The target was a peptidase from Actinomycetes, possibly one domain of a larger protein. The site lay across exposed beta strands and neighboring helices and loops, with both hydrophobic and charged side chains on offer.

Target sequence: MIDSRQRLFLGSAGLGALPGWMSALPDVPRRAVLVPTAANPLADAPFVLRAVEVLESAGSRVGVLDLECARATQVERALREAELVFVTGGYAMFLLEHVRRTGFDQIVSDAVRGGSLSYAGISAGAALAGPDLEHLRDADDPGTVASSRGLGLVPFVVLAHRDRGRAARHDRLAAEHGDPSRFVSLSDDQAVAVTGTAWELLSSP

The starting binder was a nanobody of 115 residues: QVQLQESGGGLVQAGGSLRLSCAASGSFDYSYRLTWYRQAPGKQREWVATMLTPKRTLYASSVEGRFTLSRDNAKNTVYLQMNSLKPEDTAVYYCNLNVAFEDYWGQGTQVTVSS

Modelled complex:
Amino acid sequence: MIDSRQRLFLGSAGLGALPGWMSALPDVPRRAVLVPTAANPLADAPFVLRAVEVLESAGSRVGVLDLECARATQVERALREAELVFVTGGYAMFLLEHVRRTGFDQIVSDAVRGGSLSYAGISAGAALAGPDLEHLRDADDPGTVASSRGLGLVPFVVLAHRDRGRAARHDRLAAEHGDPSRFVSLSDDQAVAVTGTAWELLSSP
Amino acid sequence: QVQLQESGGGLVQAGGSLRLSCAASGSFDYSYRLTWYRQAPGKQREWVATMLTPKRTLYASSVEGRFTLSRDNAKNTVYLQMNSLKPEDTAVYYCNLNVAFEDYWGQGTQVTVSS
Repeated sequence: MIDSRQRLFLGSAGLGALPGWMSALPDVPRRAVLVPTAANPLADAPFVLRAVEVLESAGSRVGVLDLECARATQVERALREAELVFVTGGYAMFLLEHVRRTGFDQIVSDAVRGGSLSYAGISAGAALAGPDLEHLRDADDPGTVASSRGLGLVPFVVLAHRDRGRAARHDRLAAEHGDPSRFVSLSDDQAVAVTGTAWELLSSP
Repeated sequence: QVQLQESGGGLVQAGGSLRLSCAASGSFDYSYRLTWYRQAPGKQREWVATMLTPKRTLYASSVEGRFTLSRDNAKNTVYLQMNSLKPEDTAVYYCNLNVAFEDYWGQGTQVTVSS
């Protein structure tokens, strides 16, 4: 059974393990698309430029692709030209709205499963790779979606920022859903590296 | 295929203002990131400000509160409004535009702030 083409880096906040993960990919990415869209409604999001800087220092040329402003044909071209897509944190439902509107979801899912594109995501961007983002809905999230389904690339939902006072909530969600493997709760210095259907926990300060 | 033209530099007394323009010509499909750098004689090029997206602007601490980026989409032009100028702001200012993984540079515009 051949099933191990996809590569994902799914983190809570810290990018410390990202460069090492990138260098260990079958082809080190020369072109990376950064999607900052989830952060657009935030007044201050210094982590967006920081992510650009980390990707560049790791050897990628970075194209910033804002799904709020992009047309579907622009998204398709950018993703066809890249070896890595990095999705930042922010508002999960706002991200999903534009992911669907632009067709980003279909293009990325196909390319990542096929192995032509690697995926990195932080916080909302990490959760996007999973089956459903409903548990990331904030009251002040401006996004409007008919469905909270994610990309479905992994069978679990990353719950970020465990060490920001969220541990009890994360543990309750896992207990209430009856399948403890449905959620992967990460402190800010942690990430998950996915190869095909297998994954491992990384320290990512 | 993209060409950048900076303008708006000049000589101004300390406390004064200037507005720099970076006008882009040509066709580009997606993604732009526009960054202003500056370089004084004998110094390393210094980051000043970035319009990372139409919704996200960032500033170096040395200029925050005094410099403001803005954009005129109809003219494909990004502006750097520089207020409360100081002698240490004296430099050649360069714009850099990143489009579809390619970087484009202007030739620079001189800003001189006299005491």

Residues are numbered sequentially along each chain, without an antibody numbering scheme. All structures and binding effects were computed, not measured. Each variant was built on the best design so far, called the reference, and compared with it. Substitutions always belong to the nanobody, whose binding loops are CDR1, CDR2 and CDR3.

## Variant 1: Asp29→Thr + Arg56→Ile + Asn98→Gly

Asp29 in CDR1 formed a salt bridge with target Arg77, Arg56 in CDR2 hydrogen-bonded to the target backbone at Ala39 and Leu42, and Asn98 in CDR3 grazed target Val62 and Gly63. Replacing them was predicted to destabilize the complex. Ile56 rested against target Ala45 and Val48, which perhaps did not repay the lost polar bonds.

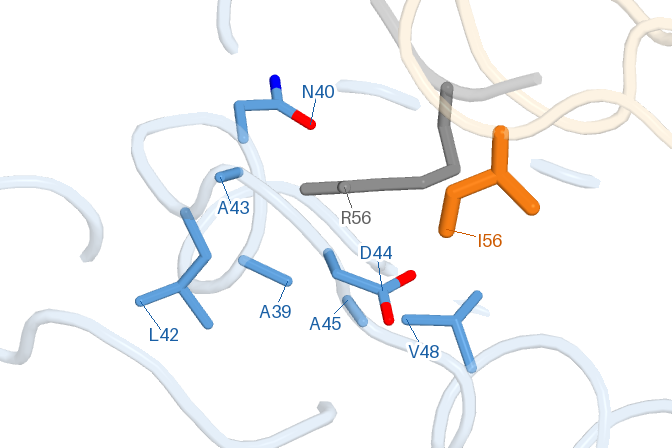
Arg56→Ile near target Ala39, Leu42, Ala45 and Val48, with the old side chain gray, the new one orange and target residues blue. Dashes in these pictures mark polar contacts in a single prediction; some don't hold up in repeat predictions, and the text doesn't count them.

## Variant 2: Asp29→Tyr + Arg33→Ala + Glu102→Ser

Asp29, Arg33 (CDR1) and Glu102 (CDR3) formed salt bridges with target Arg77, Glu56 and Arg31, respectively. The prediction was a strongly destabilized complex. Tyr29 reached target Cys69 and Arg71, but Ala33 and Ser102 contributed little. Losing these charge pairs together probably outweighed the new packing.

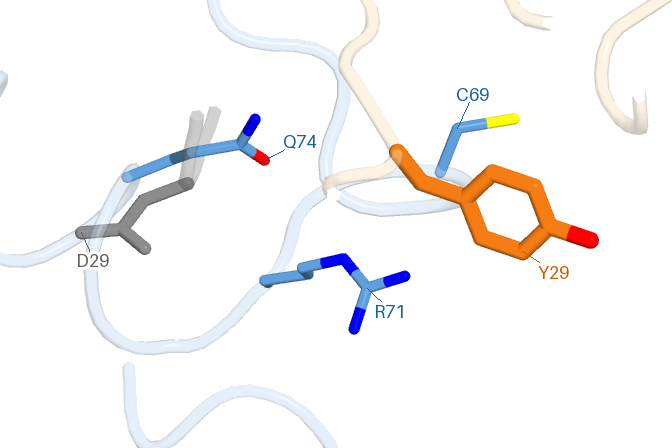
Asp29→Tyr near target Cys69, Arg71 and Gln74, with the reference overlaid on the variant's pose.

## Variant 3: Leu58→His

Leu58 in CDR2 lay against Leu49 on a target helix. Histidine here was predicted to stabilize the complex, and this variant became the reference. His58 touched the same leucine, so the contacts did not explain the gain. A flat, partly polar ring may suit a partly exposed position.

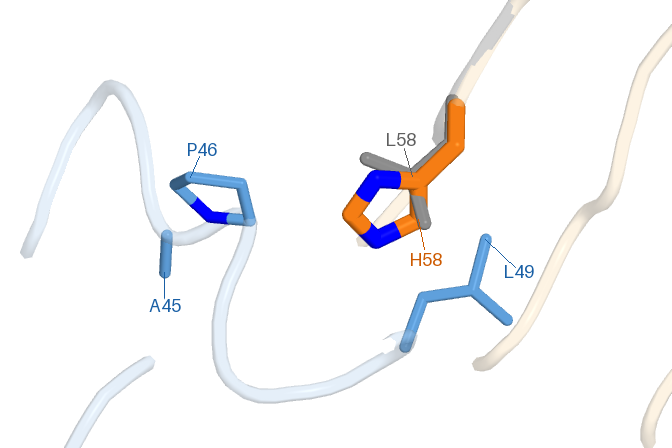
Leu58→His beside target Ala45, Pro46 and Leu49.

## Variant 4: Arg33→Lys + Lys55→Ile

Arg33 paired with target Glu56, and Lys55 in CDR2 with target Glu68. Together, the substitutions were predicted to destabilize the complex. Lys33 preserved its salt bridge, whereas Ile55 could only lean on target Asn40. The lost pairing with Glu68 was a plausible cause, though it was not tested alone.

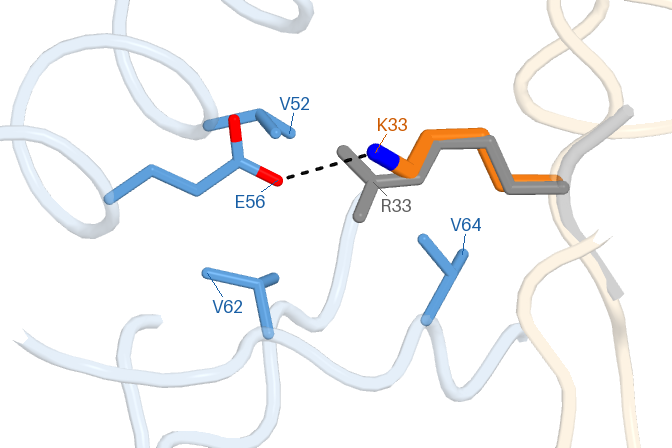
Arg33→Lys near target Val52, Glu56 and Val64.

## Variant 5: Arg56→Ile + His58→Asn

Arg56 bonded to the target backbone at Ala39, Leu42 and Ala43, while His58 covered target Leu49. A large predicted destabilization followed. Both new residues touched Leu49, and Ile56 also met target Val48, but the backbone bonds were gone, as was Asp29's salt bridge. Asparagine may have been a poorer cover for leucine than the histidine ring.

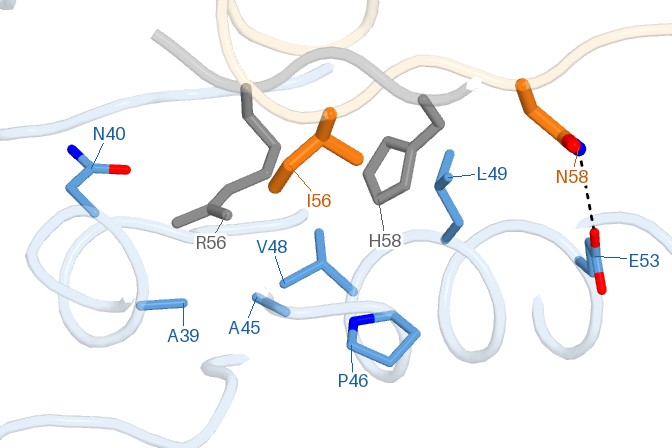
Arg56→Ile + His58→Asn near target Ala39, Val48 and Leu49.

## Variant 6: Tyr30→Ala + Leu52→Gly

Tyr30 in CDR1 packed against target Gln74 and Ala78, and Leu52 in CDR2 against target Val48, Leu49 and Val64. Trimming both was predicted to destabilize the complex severely. The nanobody adopted a different pose, in which the new residues only brushed target Cys69. Too little side chain probably remained to hold the original arrangement.

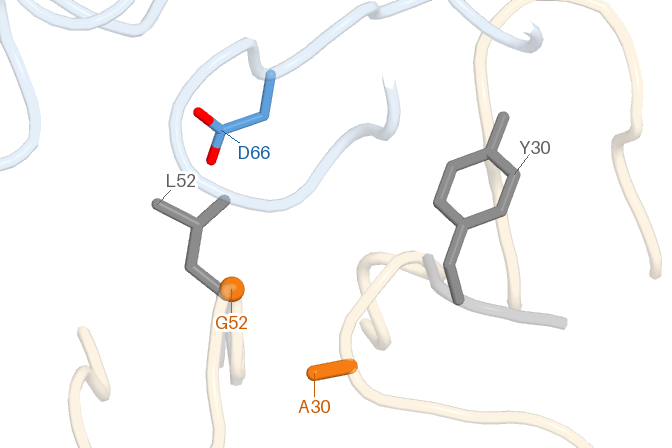
Tyr30→Ala + Leu52→Gly near target Asp66, with the reference overlaid on the variant's pose.

## Variant 7: Arg33→Asn + Phe101→Val + Glu102→Tyr

Arg33 paired with target Glu56, and Glu102 lightly touched target Arg31 and Arg61. Phe101 in CDR3 spread over target strand residues 31–33 and 61–63, reaching Glu81. This combination was predicted to be strongly destabilizing. No reliable pose emerged, so new contacts could not be read, although losing the broad phenyl ring was a reasonable suspect.

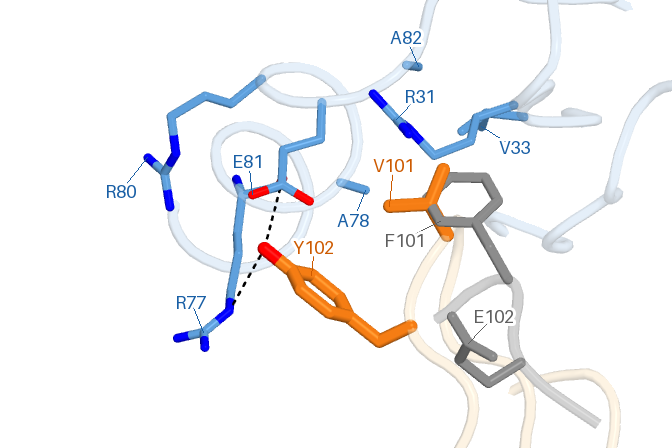
Phe101→Val + Glu102→Tyr with target Arg31, Val33 and Glu81.

## Variant 8: Asp29→Asn + Ser31→Lys + Thr53→His

Asp29 paired with target Arg77, and Ser31 in CDR1 sat on target Gly63 while bonding to the Val64 backbone. Thr53 in CDR2 skimmed target Pro36, Val64 and Asp66. The modelled complex was greatly destabilized, and its pose was too uncertain to interpret. A long, charged lysine may have fitted poorly against the strand.

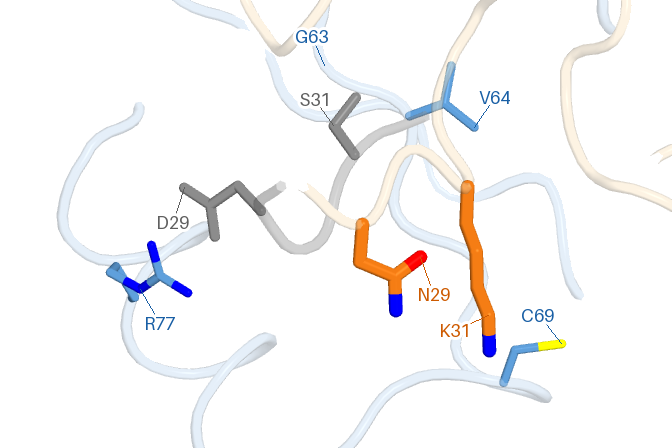
Ser31→Lys + Asp29→Asn near target Gly63, Val64 and Arg77, with the variant overlaid on the reference's pose.

## Variant 9: Asp29→Arg + Tyr30→Pro + Phe101→Tyr

Asp29 and Tyr30 engaged target Arg77, Gln74 and Ala78, while Phe101 covered the target strands. Predicted stability fell. Tyr101 kept much of the ring's packing and bonded to the backbone of target Ala78, but Arg29 and Pro30 made almost no contact. The cost therefore may have lain in CDR1.

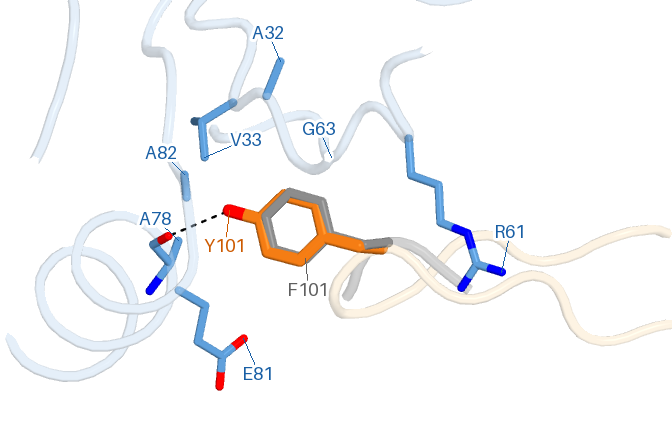
Phe101→Tyr among target Val33, Arg61, Gly63 and Ala78.

## Variant 10: Tyr30→Leu + Phe101→Gln

Tyr30 rested on target Gln74 and Ala78, and Phe101 on the strands around target Val33 and Gly63. The pair was predicted to destabilize the complex sharply. Leu30 found no lasting partner. Gln101 kept a backbone bond to target Arg61 but packed only against target Arg31, suggesting that a flexible amide could not replace an aromatic face.

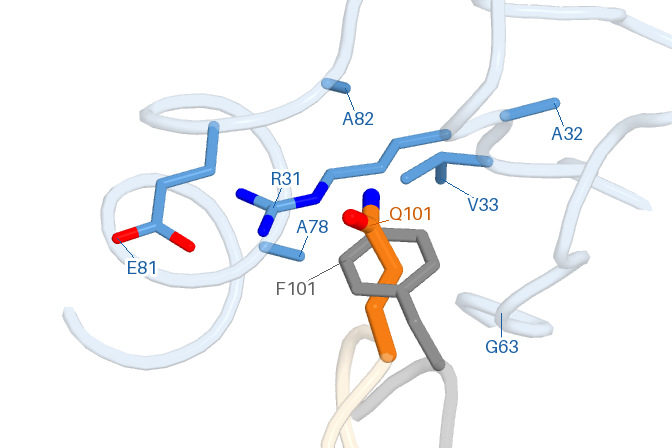
Phe101→Gln near target Arg31, Val33, Gly63 and Glu81.

## Variant 11: Leu52→Ile

Leu52 touched target Val48, Leu49 and Val64. Swapping it for its isomer left predicted stability essentially unchanged, and the reference kept leucine. Ile52 packed only on Leu49, while Arg56 picked up target Ala45. The position seemed to tolerate either hydrophobic shape.

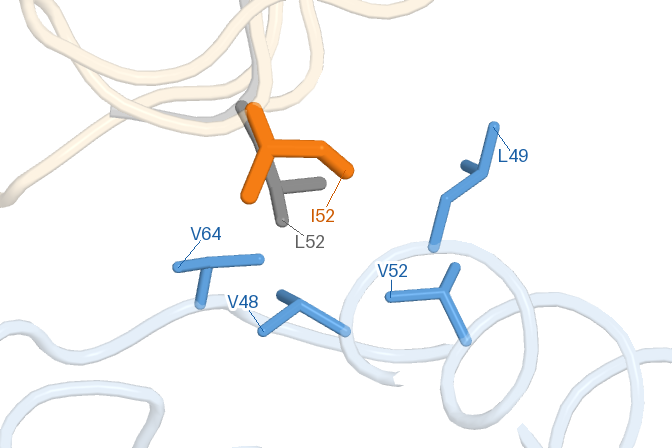
Leu52→Ile beside target Val48, Leu49 and Val64.

## Variant 12: Arg33→Tyr + Arg56→Ile + Phe101→Trp

Arg33 paired with target Glu56, Arg56 bonded to the target backbone around Ala39, and Phe101 lay across the target strands. The three substitutions were predicted to stabilize the complex, and all entered the reference.

Tyr33 packed on target Val64, and Ile56 settled among target Pro36, Ala39, Asn40 and Val48. Trp101 extended to target Ala78 and Ala82, and its side chain hydrogen-bonded to the backbone of target Ala32. Thr53 also gained a bond to target Asn40. Broader packing probably compensated for the lost arginines, but no substitution could take sole credit. Ile56 had appeared in two less favorable variants, so its setting seemed to matter.

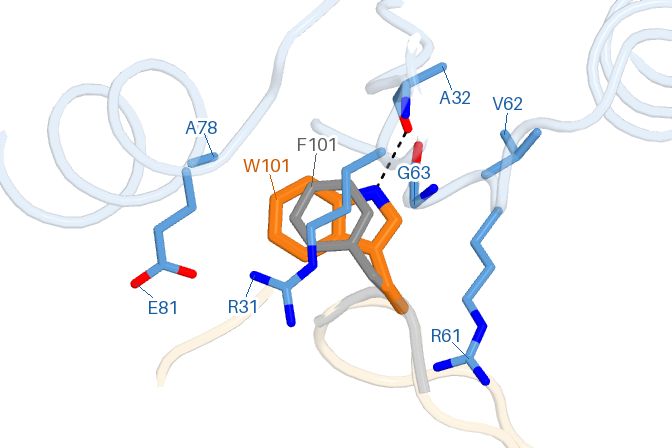
Phe101→Trp among target Arg31, Ala32, Arg61, Ala78 and Glu81.

## Variant 13: Ser31→Met + Trp101→Val + Glu102→Asp

Ser31 now only grazed target residues 64–66, Trp101 spanned the target's strands and adjoining helix, and Glu102 paired with target Arg61. Here the calculation predicted a large destabilization. Met31 packed broadly, including against target Val33 and Leu65, and Asp102 kept the salt bridge. Val101, however, reached only target Arg31, making the missing indole ring the likeliest cause.

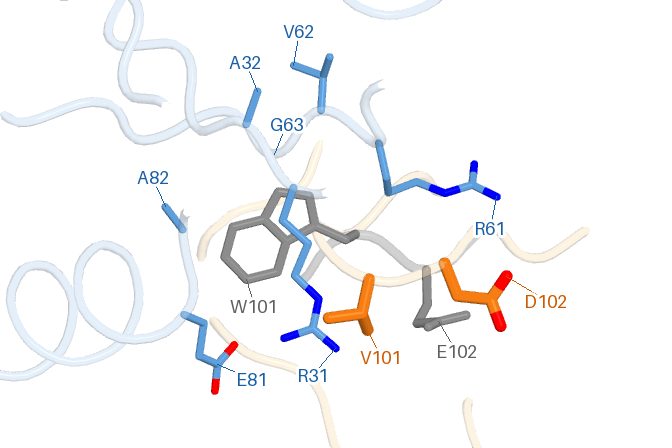
Trp101→Val + Glu102→Asp near target Arg31, Arg61 and Glu81.

## Variant 14: Asp29→Ser + Ser31→Leu

Asp29 bonded through its backbone to target Gln74, and Ser31 lay loosely beside target residues 64–66. The complex was predicted to be about as stable as before, so neither substitution was kept. Ser29 retained the backbone bond, and Leu31 packed against target Gly63, Leu65 and Ala78. Losses elsewhere, including Trp101's contact with Ala78, may have offset that gain.

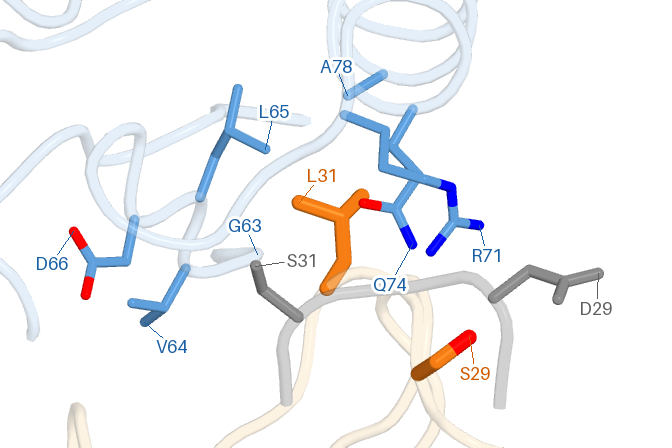
Ser31→Leu + Asp29→Ser near target Gly63, Leu65, Gln74 and Ala78.

## Variant 15: Ser31→Lys + Tyr33→His + His58→Tyr

Ser31 and Tyr33 sat by target Val64, and His58 against target Pro46 and Leu49. These changes were predicted to destabilize the complex heavily. The pose shifted, with Lys31 at target Cys69. His33 still touched Val64 and Tyr58 still touched Leu49, but Thr53 lost its bond to target Asn40. As in variant 8, lysine may have been hard to accommodate at position 31.

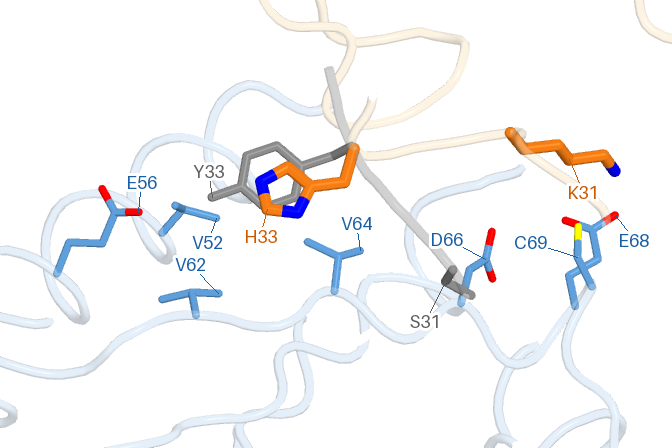
Tyr33→His + Ser31→Lys near target Val64, Asp66 and Cys69.

## Variant 16: Thr50→Phe

Thr50 in CDR2 had no persistent contact with the target. Phenylalanine alone was enough to destabilize the modelled complex greatly. Phe50 reached target Leu49, but the nanobody's Leu52 and framework Trp47 both lost hold of that residue. The ring apparently crowded a patch that was already well covered.

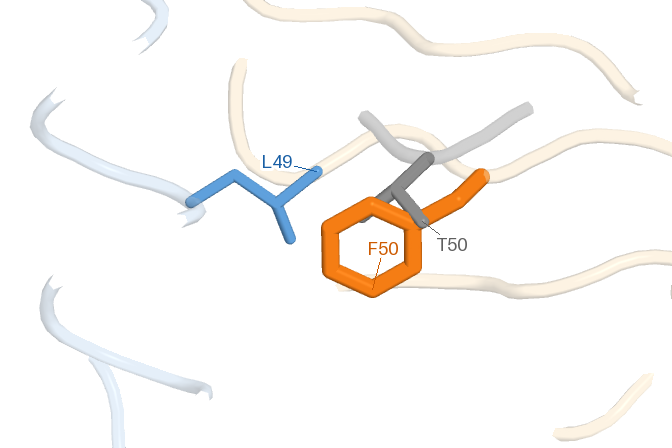
Thr50→Phe beside target Leu49.

## Variant 17: Tyr30→Val + Ser31→Leu

Tyr30 packed against and hydrogen-bonded to target Arg77, while Ser31 made only glancing contact with target residues 64–66. The pair was predicted to stabilize the complex and was carried forward.

Val30 nestled against target Leu65, Ala70 and Gln74, and Leu31 against target Val33, Gly63, Leu65 and Ala78. The nanobody's Tyr32 gained a backbone-to-backbone hydrogen bond with target Val64. Since Leu31 had brought no net gain alongside Ser29, valine may have helped the loop sit closer to the strand, though it was never tested alone.

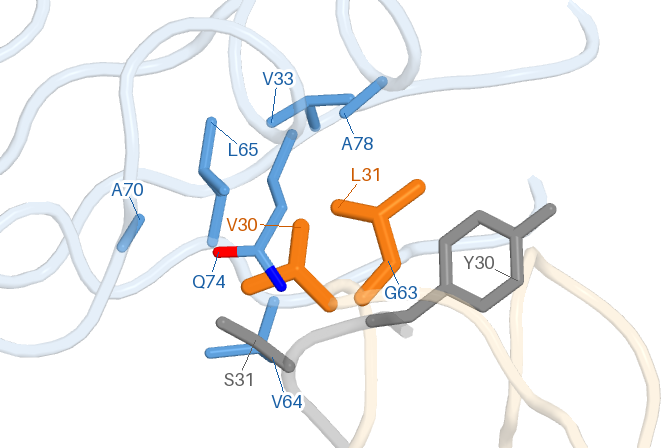
Tyr30→Val + Ser31→Leu among target Val33, Leu65, Ala70, Gln74 and Ala78.

## The resulting design

Variant 17 was the best overall, carrying Tyr30→Val + Ser31→Leu + Arg33→Tyr + Arg56→Ile + Leu58→His + Phe101→Trp. Its complex was predicted to be far more stable than the starting one, with a confidently modelled interface.

Final sequence: QVQLQESGGGLVQAGGSLRLSCAASGSFDVLYYLTWYRQAPGKQREWVATMLTPKITHYASSVEGRFTLSRDNAKNTVYLQMNSLKPEDTAVYYCNLNVAWEDYWGQGTQVTVSS

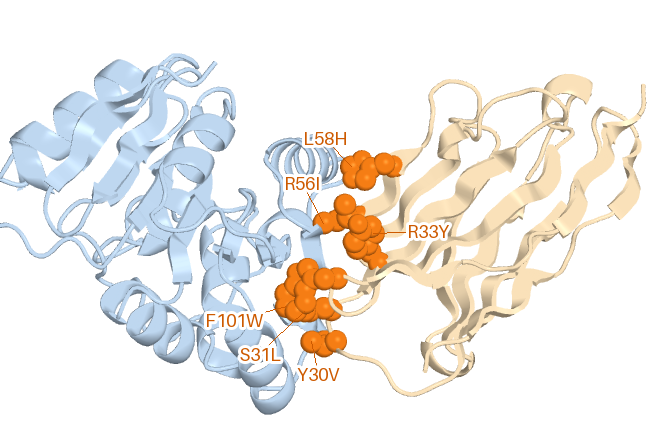
The whole final complex, with the target pale blue, the nanobody pale orange and side chains that differ from the start as orange spheres.

## What this target wants

The predictions favored a large aromatic at nanobody position 101, with tryptophan covering the target strands and bonding to their backbone. In CDR1 they favored Val30 and Leu31 together around target Leu65, Tyr32's backbone paired with target Val64, and Tyr33 packed on that same valine.

In CDR2, they favored leucine or isoleucine at 52 and histidine at 58, which joined Trp47 around target Leu49. Ile56 was favored only in company with Tyr33 and Trp101. Thr53 and Lys55 supplied polar links to target Asn40 and Glu68, whereas the starting salt bridges of Asp29 and Arg33 appeared dispensable in the right context.

The predictions argued most directly against a bulky ring at 50. From combined substitutions, they also discouraged valine or glutamine at 101, lysine at 31, and stripping positions 30 and 52 together. Overall, they favored hydrophobic side chains that filled open surface without displacing their neighbors.